Interviewer: The target is a bacterial AIG2-like family protein, with the sequence MEKLFSYGTLQLDSVQIATFSRLLKGSKDHLKAHKLDDLQITDPYVIEVSGKAIHQILMPTGNDSDIVEGTVFELTYEELLQADAYEVGDYQRIQVQLASGTKAWVYAHRSVAKETMTSSLTNCVIPA

The starting design is a 64-residue minibinder: QTLLELLREGNYELFINALAFKFAFIFASYIARENGLSSDEFKRLFRELYRRFKEIFRKILESQ

Backbone model:
């Protein structure tokens, strides 16, 4: 089983049903040293399924007082790949440690994920 | 099964979306595996197949 921290539309029941054909089991958690910015979505698929043209995207701040609230979902590896199919190309999936100590996947801006892979000595991002 | 529940409840739009996702994901995954597609190539293929399956299933449902 994989763990996915969602701060955006993957928390919506309608998105989960459209993507996974089921509701995922989730629990509340948060991610420190990050903030959310707006991302304009132009992908017609994502707008239709989510009902939103403005989504949130995770940006690191380096300030532990900056907190992003969200939900940690348990899903299979295949369901993780289905989540990848849902998300727009501006996102890249990376591994993070949540405030609870839980290790989980999260979708971050593609530029941040790429910088993490090239500038970090220890962080390994598994591409979708 | 959740798909059958959607149909029984008359939630046809979500049913079509979920069914189209399943079929598009299955076919796009198979094609991507057989052809070594990149993540970007897979996503473009998936989007196209999803659009096509949605139209097919919508027409089938409307013919009922």
């Amino acid at each position: 089983m994989e763990k996915l921290f969602s701060y955006g539309t993957l928390q919506l029941d309608s998105v989960q049903i459209a993507t996974f054909s089921r509701l995922l089991k989730g629990s509340k958690d948060h991610l420190k040293a990050h903030k959310l910015d707006d991302l304009q979505i132009t992908d017609p698929y994502v707008i239709e399924v989510s009902g939103k043209a403005i989504h949130q995207i995770l940006m690191p701040t380096g300030n532990d007082s900056d907190i992003v609230e969200g939900t940690v979902f348990e899903l299979t590896y295949e369901e993780l790949l289905q989540a990848d199919a849902y998300e727009v190309g501006d996102y890249q999936r990376i591994q993070v440690q949540l405030a609870s100590g839980t290790k989980a996947w999260v979708y971050a801006h593609r530029s941040v994920a790429k910088e993490t892979m090239t500038s970090s000595l220890t962080n390994c991002v598994i591409p979708a | 099964q959740t798909l059958l529940e959607l149909l029984r409840e008359g939630n046809y739009e979500l049913f079509i979306n979920a069914l189209a996702f399943k079929f598009a994901f299955i076919f796009a995954s198979y094609i991507a595996r057989e052809n070594g597609l990149s993540s970007d190539e897979f996503k473009r293929l998936f989007r196209e197949l999803y659009r096509r399956f949605k139209e097919i299933f919508r027409k089938i449902l409307e013919s009922q």

How does it sit?

Designer: All structures and binding effects here are computed, with no experimental measurement behind them. The binder's first two helices rest on the target's Ile17, Ala18 and Ser21, and the second reaches across to Gln82 and Ala85. The third lies against the target's Tyr45 and Ala85, with charged side chains extending to Asp43, Glu48 and the backbone around Glu87.

Interviewer: Take Ala18Leu/Lys54Asn. The binder's Ala18 touches the target's own Ala18, and Lys54 forms a salt bridge with the target's Glu48.

Designer: This mutant is expected to be a much weaker binder, and it has no reliable placement on the target. Leucine may crowd a close contact between helices, but the two changes cannot be judged separately.

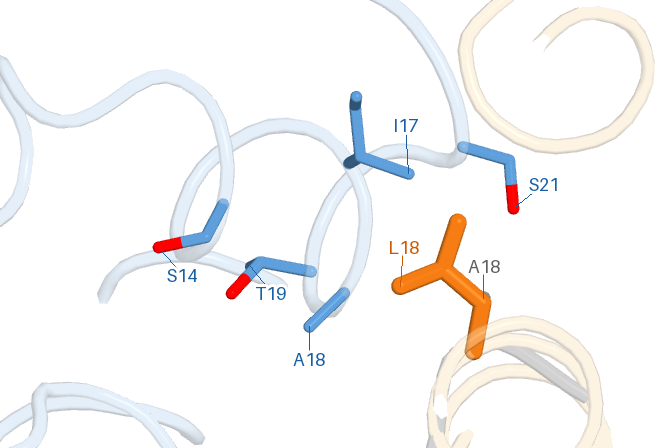
Ala18Leu overlaid on the earlier pose near target Ile17, Ala18 and Thr19, with the old side chain gray, the new one orange and target residues blue. These views use one predicted model apiece and draw its polar contacts as dashes; the text goes by what most predictions agree on, which may be fewer bonds.

Interviewer: What about Lys22His/Lys54Gln? Lys22 only grazes the target's Ser21, and Lys54 pairs with Glu48.

Designer: Again, expect a much weaker binder. His22 hydrogen-bonds to Ser21, but Gln54 makes no lasting contact, and the binder's Lys43 loses its hydrogen bonds to the target backbone. Which change is responsible is unclear.

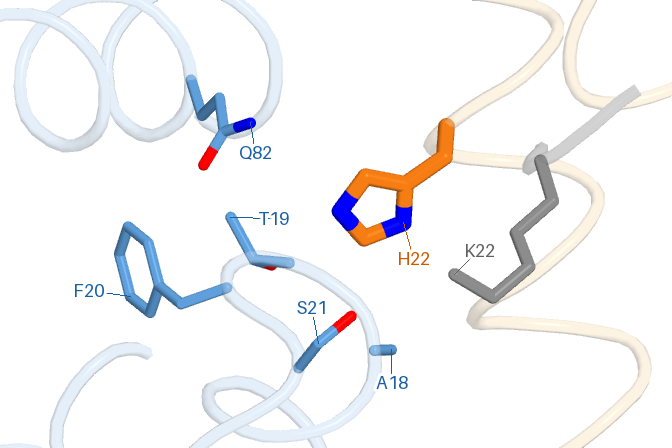
Lys22His beside target Phe20 and Ser21.

Interviewer: And Lys54Arg alone, at that same salt bridge?

Designer: It is expected to bind about as well as the incumbent, still the starting design. Arginine keeps the positive charge and the bridge, and its added packing on Glu48 brings no evident gain.

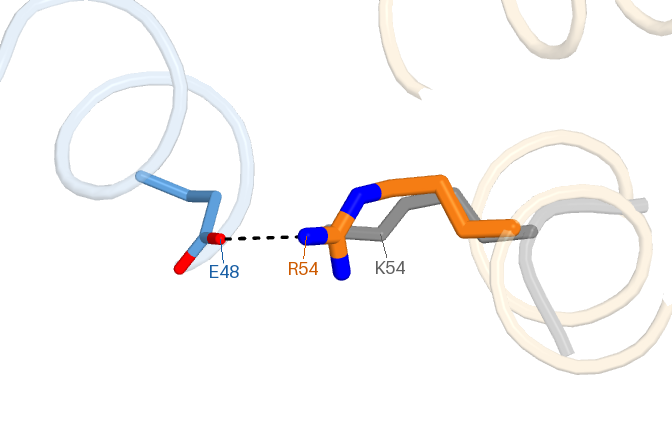
Lys54Arg with target Glu48.

Interviewer: In Lys43Gln, the original lysine hydrogen-bonds to the backbone of the target's Asp84 and Glu87.

Designer: That is expected to be a weaker binder. Glutamine merely brushes Asp84 and Gly89, while the binder's Phe46 loses its packing on Tyr45. A long, positive side chain probably suits those backbone oxygens better than a shorter, neutral one.

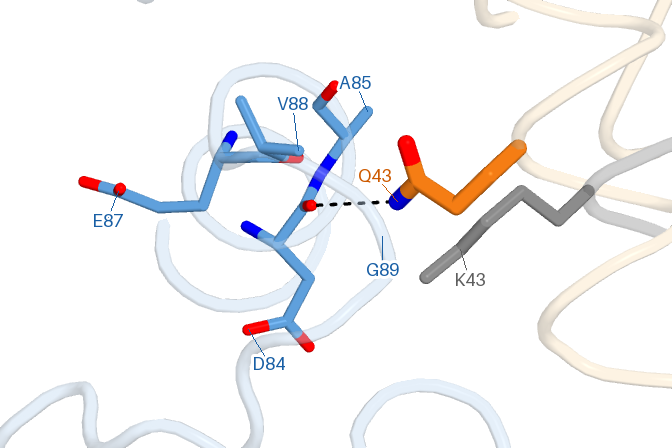
Lys43Gln near target Asp84, Glu87 and Gly89.

Interviewer: How does Arg47Leu fare? Arg47 packs against the target's Asp43 and Tyr45, forms a salt bridge with Asp43, and hydrogen-bonds to the backbone of Ala85, Tyr86 and Glu87.

Designer: A much weaker binder is expected. Leucine keeps only the Tyr45 contact, and the binder shifts. Arginine's positive tip can donate several hydrogen bonds at once, so it likely ties two parts of the target together as a hydrocarbon cannot.

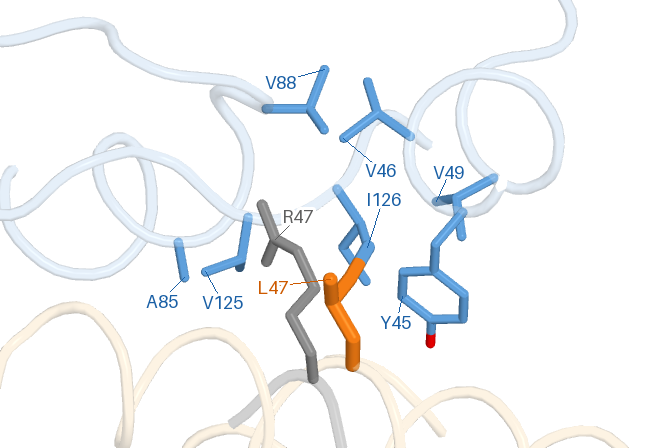
Arg47Leu near target Tyr45 and Ala85.

Interviewer: Consider Leu6Asp/Asn17Asp. Leu6 lightly touches the target's Ile17, and Asn17 is just within reach of its Ala18 and Glu48.

Designer: The mutant is expected to be a far weaker binder, with no dependable pose. Asp17 might repel Glu48, or Asp6 might disturb the packing of the binder's helices. Neither is tested alone.

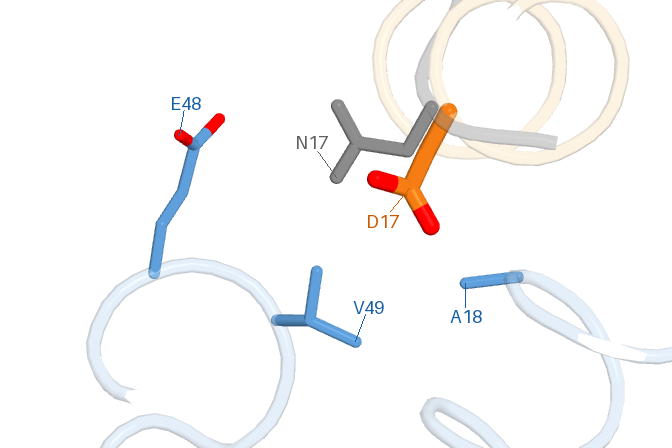
Asn17Asp overlaid on the earlier pose, near target Ala18, Glu48 and Val49.

Interviewer: Leu6Ile/Arg47Phe alters that light Ile17 contact along with the arginine that bonds to Asp43 and the backbone.

Designer: It too is expected to be a much weaker binder, and its position is uncertain. Phenylalanine cannot make arginine's polar bonds, which fits the Arg47Leu result, though Ile6 could contribute.

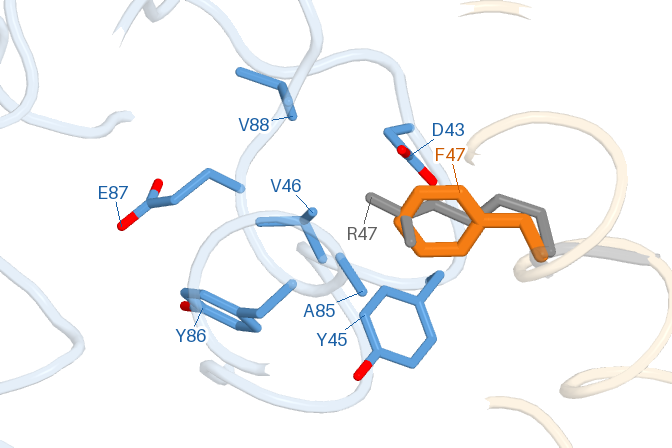
Arg47Phe overlaid on the earlier pose, among target Asp43, Tyr45 and Tyr86.

Interviewer: What of Phe46Ala/Arg47Gln? Phe46 rests on the target's Tyr45 and Ala85, next to the arginine's bonding network.

Designer: Here the expectation is a far weaker binder, without a trustworthy pose. Alanine removes an aromatic ring, and glutamine, though polar, lacks arginine's charge and reach. Either loss could matter.

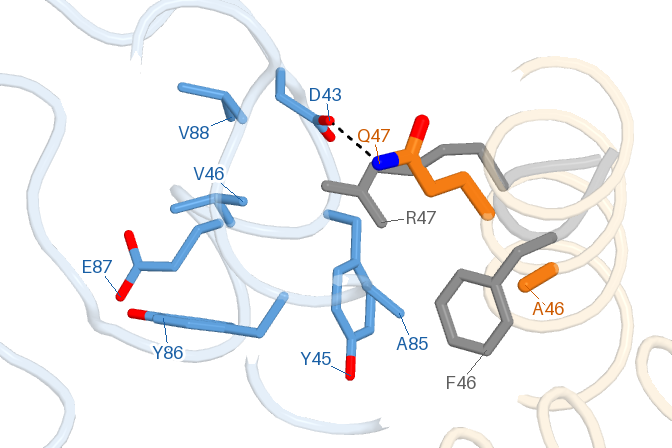
Phe46Ala/Arg47Gln with target Asp43, Tyr45 and Ala85.

Interviewer: Then Ala18Glu by itself, where the binder's alanine meets the target's Ala18?

Designer: It is expected to be a much weaker binder, and no convincing pose emerges. Together with the mutant carrying leucine there, this suggests a tight spot with little room beyond a methyl group.

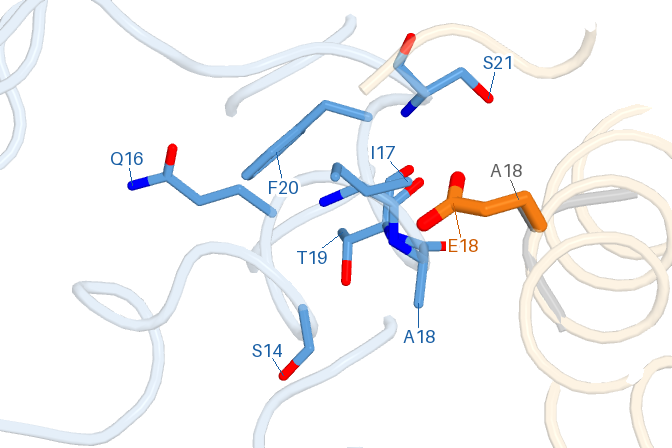
Ala18Glu overlaid on the earlier pose, near target Ile17, Ala18 and Ser21.

Interviewer: Phe21Asn replaces a ring that contacts the target's Ala18, Thr19, Tyr45 and Gln82.

Designer: This one is expected to be a stronger binder, and it becomes the incumbent. Asn21 still touches Ala18 and now hydrogen-bonds to its backbone and to Tyr45. The binder's Tyr50 gains a hydrogen bond to Glu48, although Asp40 loses a salt bridge to the target's Arg110 and Lys43 loses its Asp84 bond. A small amide may satisfy polar groups that the ring only covered.

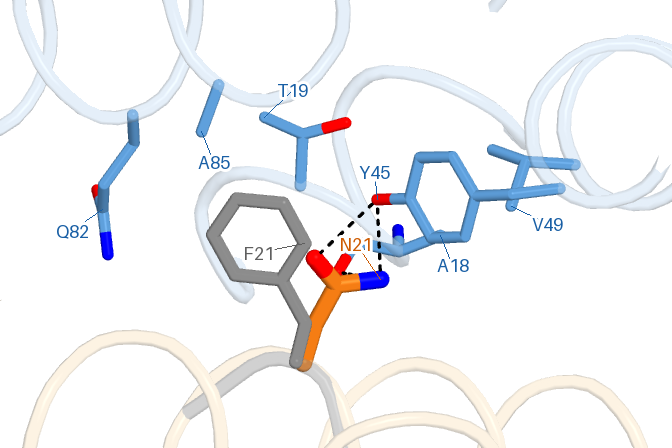
Phe21Asn among target Ala18, Thr19, Tyr45 and Gln82.

Interviewer: With Asn21 in place, what does Phe25Leu do? Phe25 lies across the target's Leu81, Gln82 and Ala85.

Designer: The result is expected to be a much weaker binder. Leucine retains only Gln82. It is hydrophobic too, but apparently lacks the breadth to cover this face of the target helix.

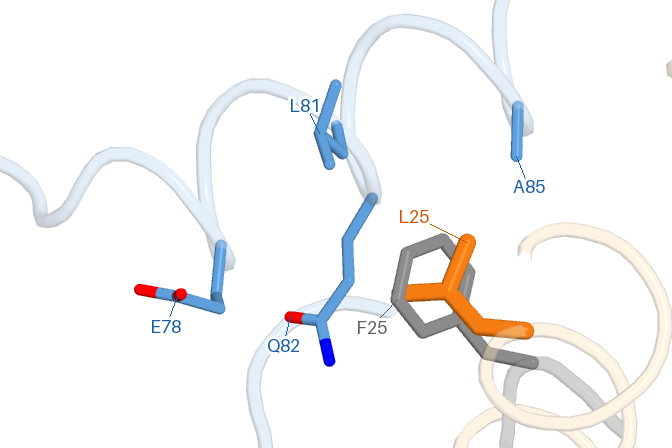
Phe25Leu against target Leu81, Gln82 and Ala85.

Interviewer: And Gln1His/Leu3Met? Gln1 skims the target's Ser21, Arg22 and Leu23, while Leu3 skims Ser21.

Designer: Expected binding is essentially unchanged, so the incumbent stays. Met3 settles against Ser21, and His1 has no persistent contact. This end of the binder seems peripheral.

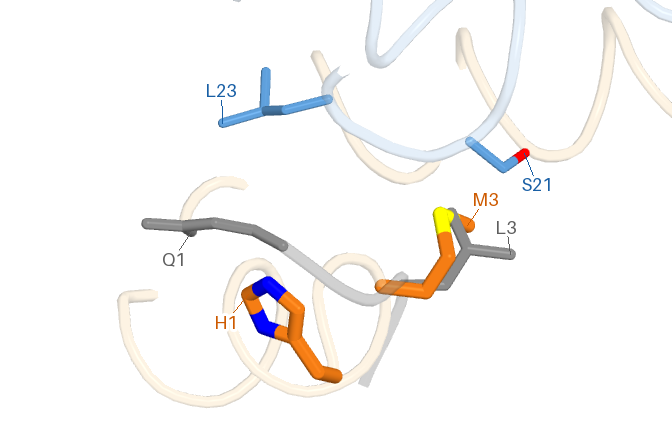
Gln1His/Leu3Met near target Ser21 and Leu23.

Interviewer: In Leu14Asn/Arg47Tyr, the leucine sits on the target's Ile17 and Ala18, and the arginine engages Asp43, Tyr45 and the backbone of Ala85 and Tyr86.

Designer: That pair is expected to give a far weaker binder. The pose moves, and Asn14 keeps only Ile17. Tyr47 packs on Pro44 and Tyr45 and hydrogen-bonds to Glu48, but the salt bridge and backbone bonds are gone. Losing arginine is the likely cause, though Asn14 may share the blame.

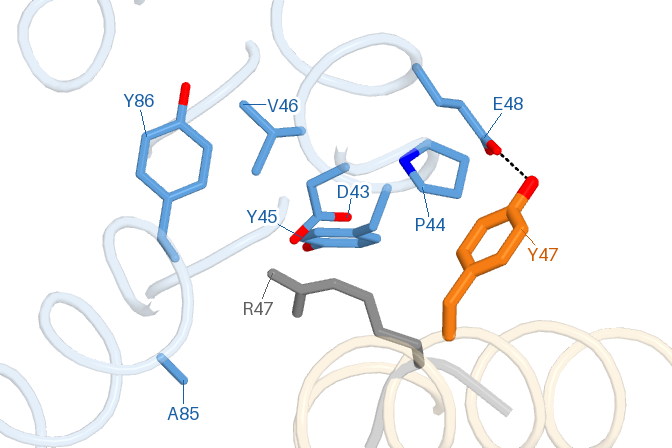
Arg47Tyr with target Asp43, Pro44, Tyr45 and Glu48.

Interviewer: How about Leu14Ala/Lys54Ala, at the Ile17 and Ala18 contact and the Glu48 salt bridge?

Designer: It is expected to be about as strong a binder as the incumbent, and is not carried forward. Neither alanine holds a contact with the target, so both original interactions appear dispensable. That also suggests the earlier Lys54 pairs suffered from something other than the lost bridge.

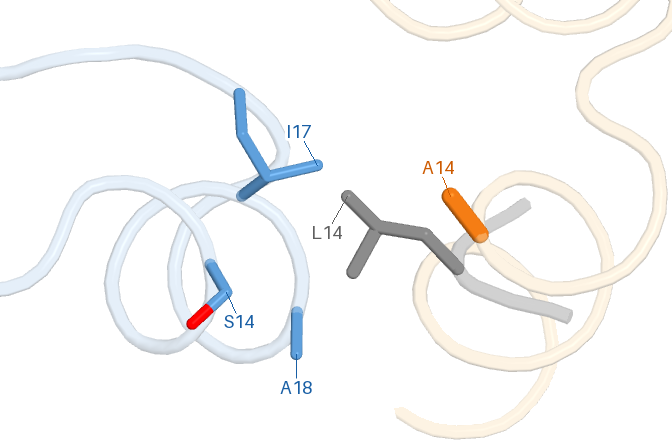
Leu14Ala near target Ser14, Ile17 and Ala18.

Interviewer: Take Tyr50Trp/Arg51Phe. Tyr50 packs on the target's Tyr45 and hydrogen-bonds to Glu48, while Arg51 has no regular partner on the target.

Designer: A stronger binder is expected, and this is the new incumbent. Trp50 spreads over Tyr45, Glu48 and Val49, and Phe51 covers Pro44 and Tyr45. Meanwhile, Asn21 trades its Tyr45 hydrogen bond for one to the backbone of the target's Thr19. The rings probably bury more nonpolar surface, but their separate shares are unknown.

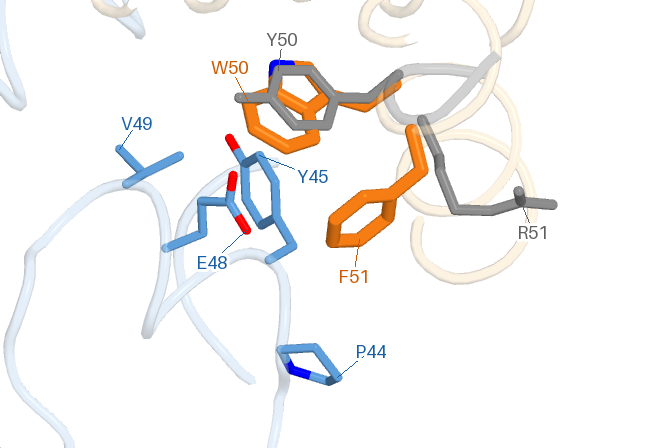
Tyr50Trp/Arg51Phe with target Pro44, Tyr45, Glu48 and Val49.

Interviewer: What happens with Phe25His, again at the ring on Leu81, Gln82 and Ala85?

Designer: It is expected to be a much weaker binder. Histidine, like leucine, reaches only Gln82, and the binder's Phe42 and Phe46 both lose contact with Ala85. This patch seems to need a side chain that is both large and nonpolar.

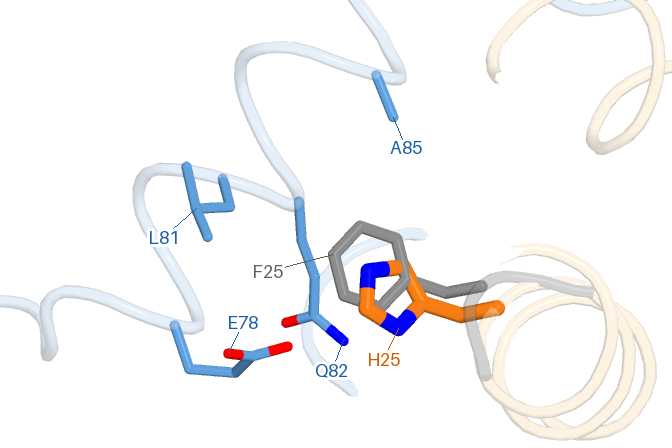
Phe25His against target Leu81, Gln82 and Ala85.

Interviewer: Which design comes out best overall?

Designer: The one carrying Phe21Asn/Tyr50Trp/Arg51Phe. It has a confidently modelled interface and is expected to be a much stronger binder than the start. Its sequence is QTLLELLREGNYELFINALANKFAFIFASYIARENGLSSDEFKRLFRELWFRFKEIFRKILESQ

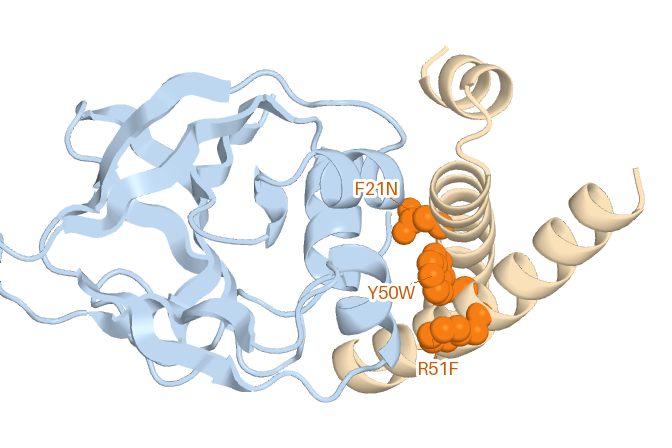
The whole final complex, with the target pale blue, the binder pale orange and side chains that differ from the start as orange spheres.

Interviewer: So what does this target want from a binder?

Designer: The predictions favor arginine at binder position 47, bonding to the target's Asp43 and the backbone around Ala85, with lysine at 43 reaching the backbone nearby. They favor phenylalanine at 25 across Leu81, Gln82 and Ala85, and the tryptophan and phenylalanine pair at 50 and 51 around Tyr45. Phe42 and Phe46 also cover Ala85, though neither is tested alone. Position 21 does better with a small hydrogen-bonding amide than with phenylalanine, and 18 with alanine. Binder positions 1, 3, 14 and 54 look more forgiving. The things to avoid are removing the positive charge at 43 or 47, shrinking the side chain at 25, and putting bulk or negative charge at 18.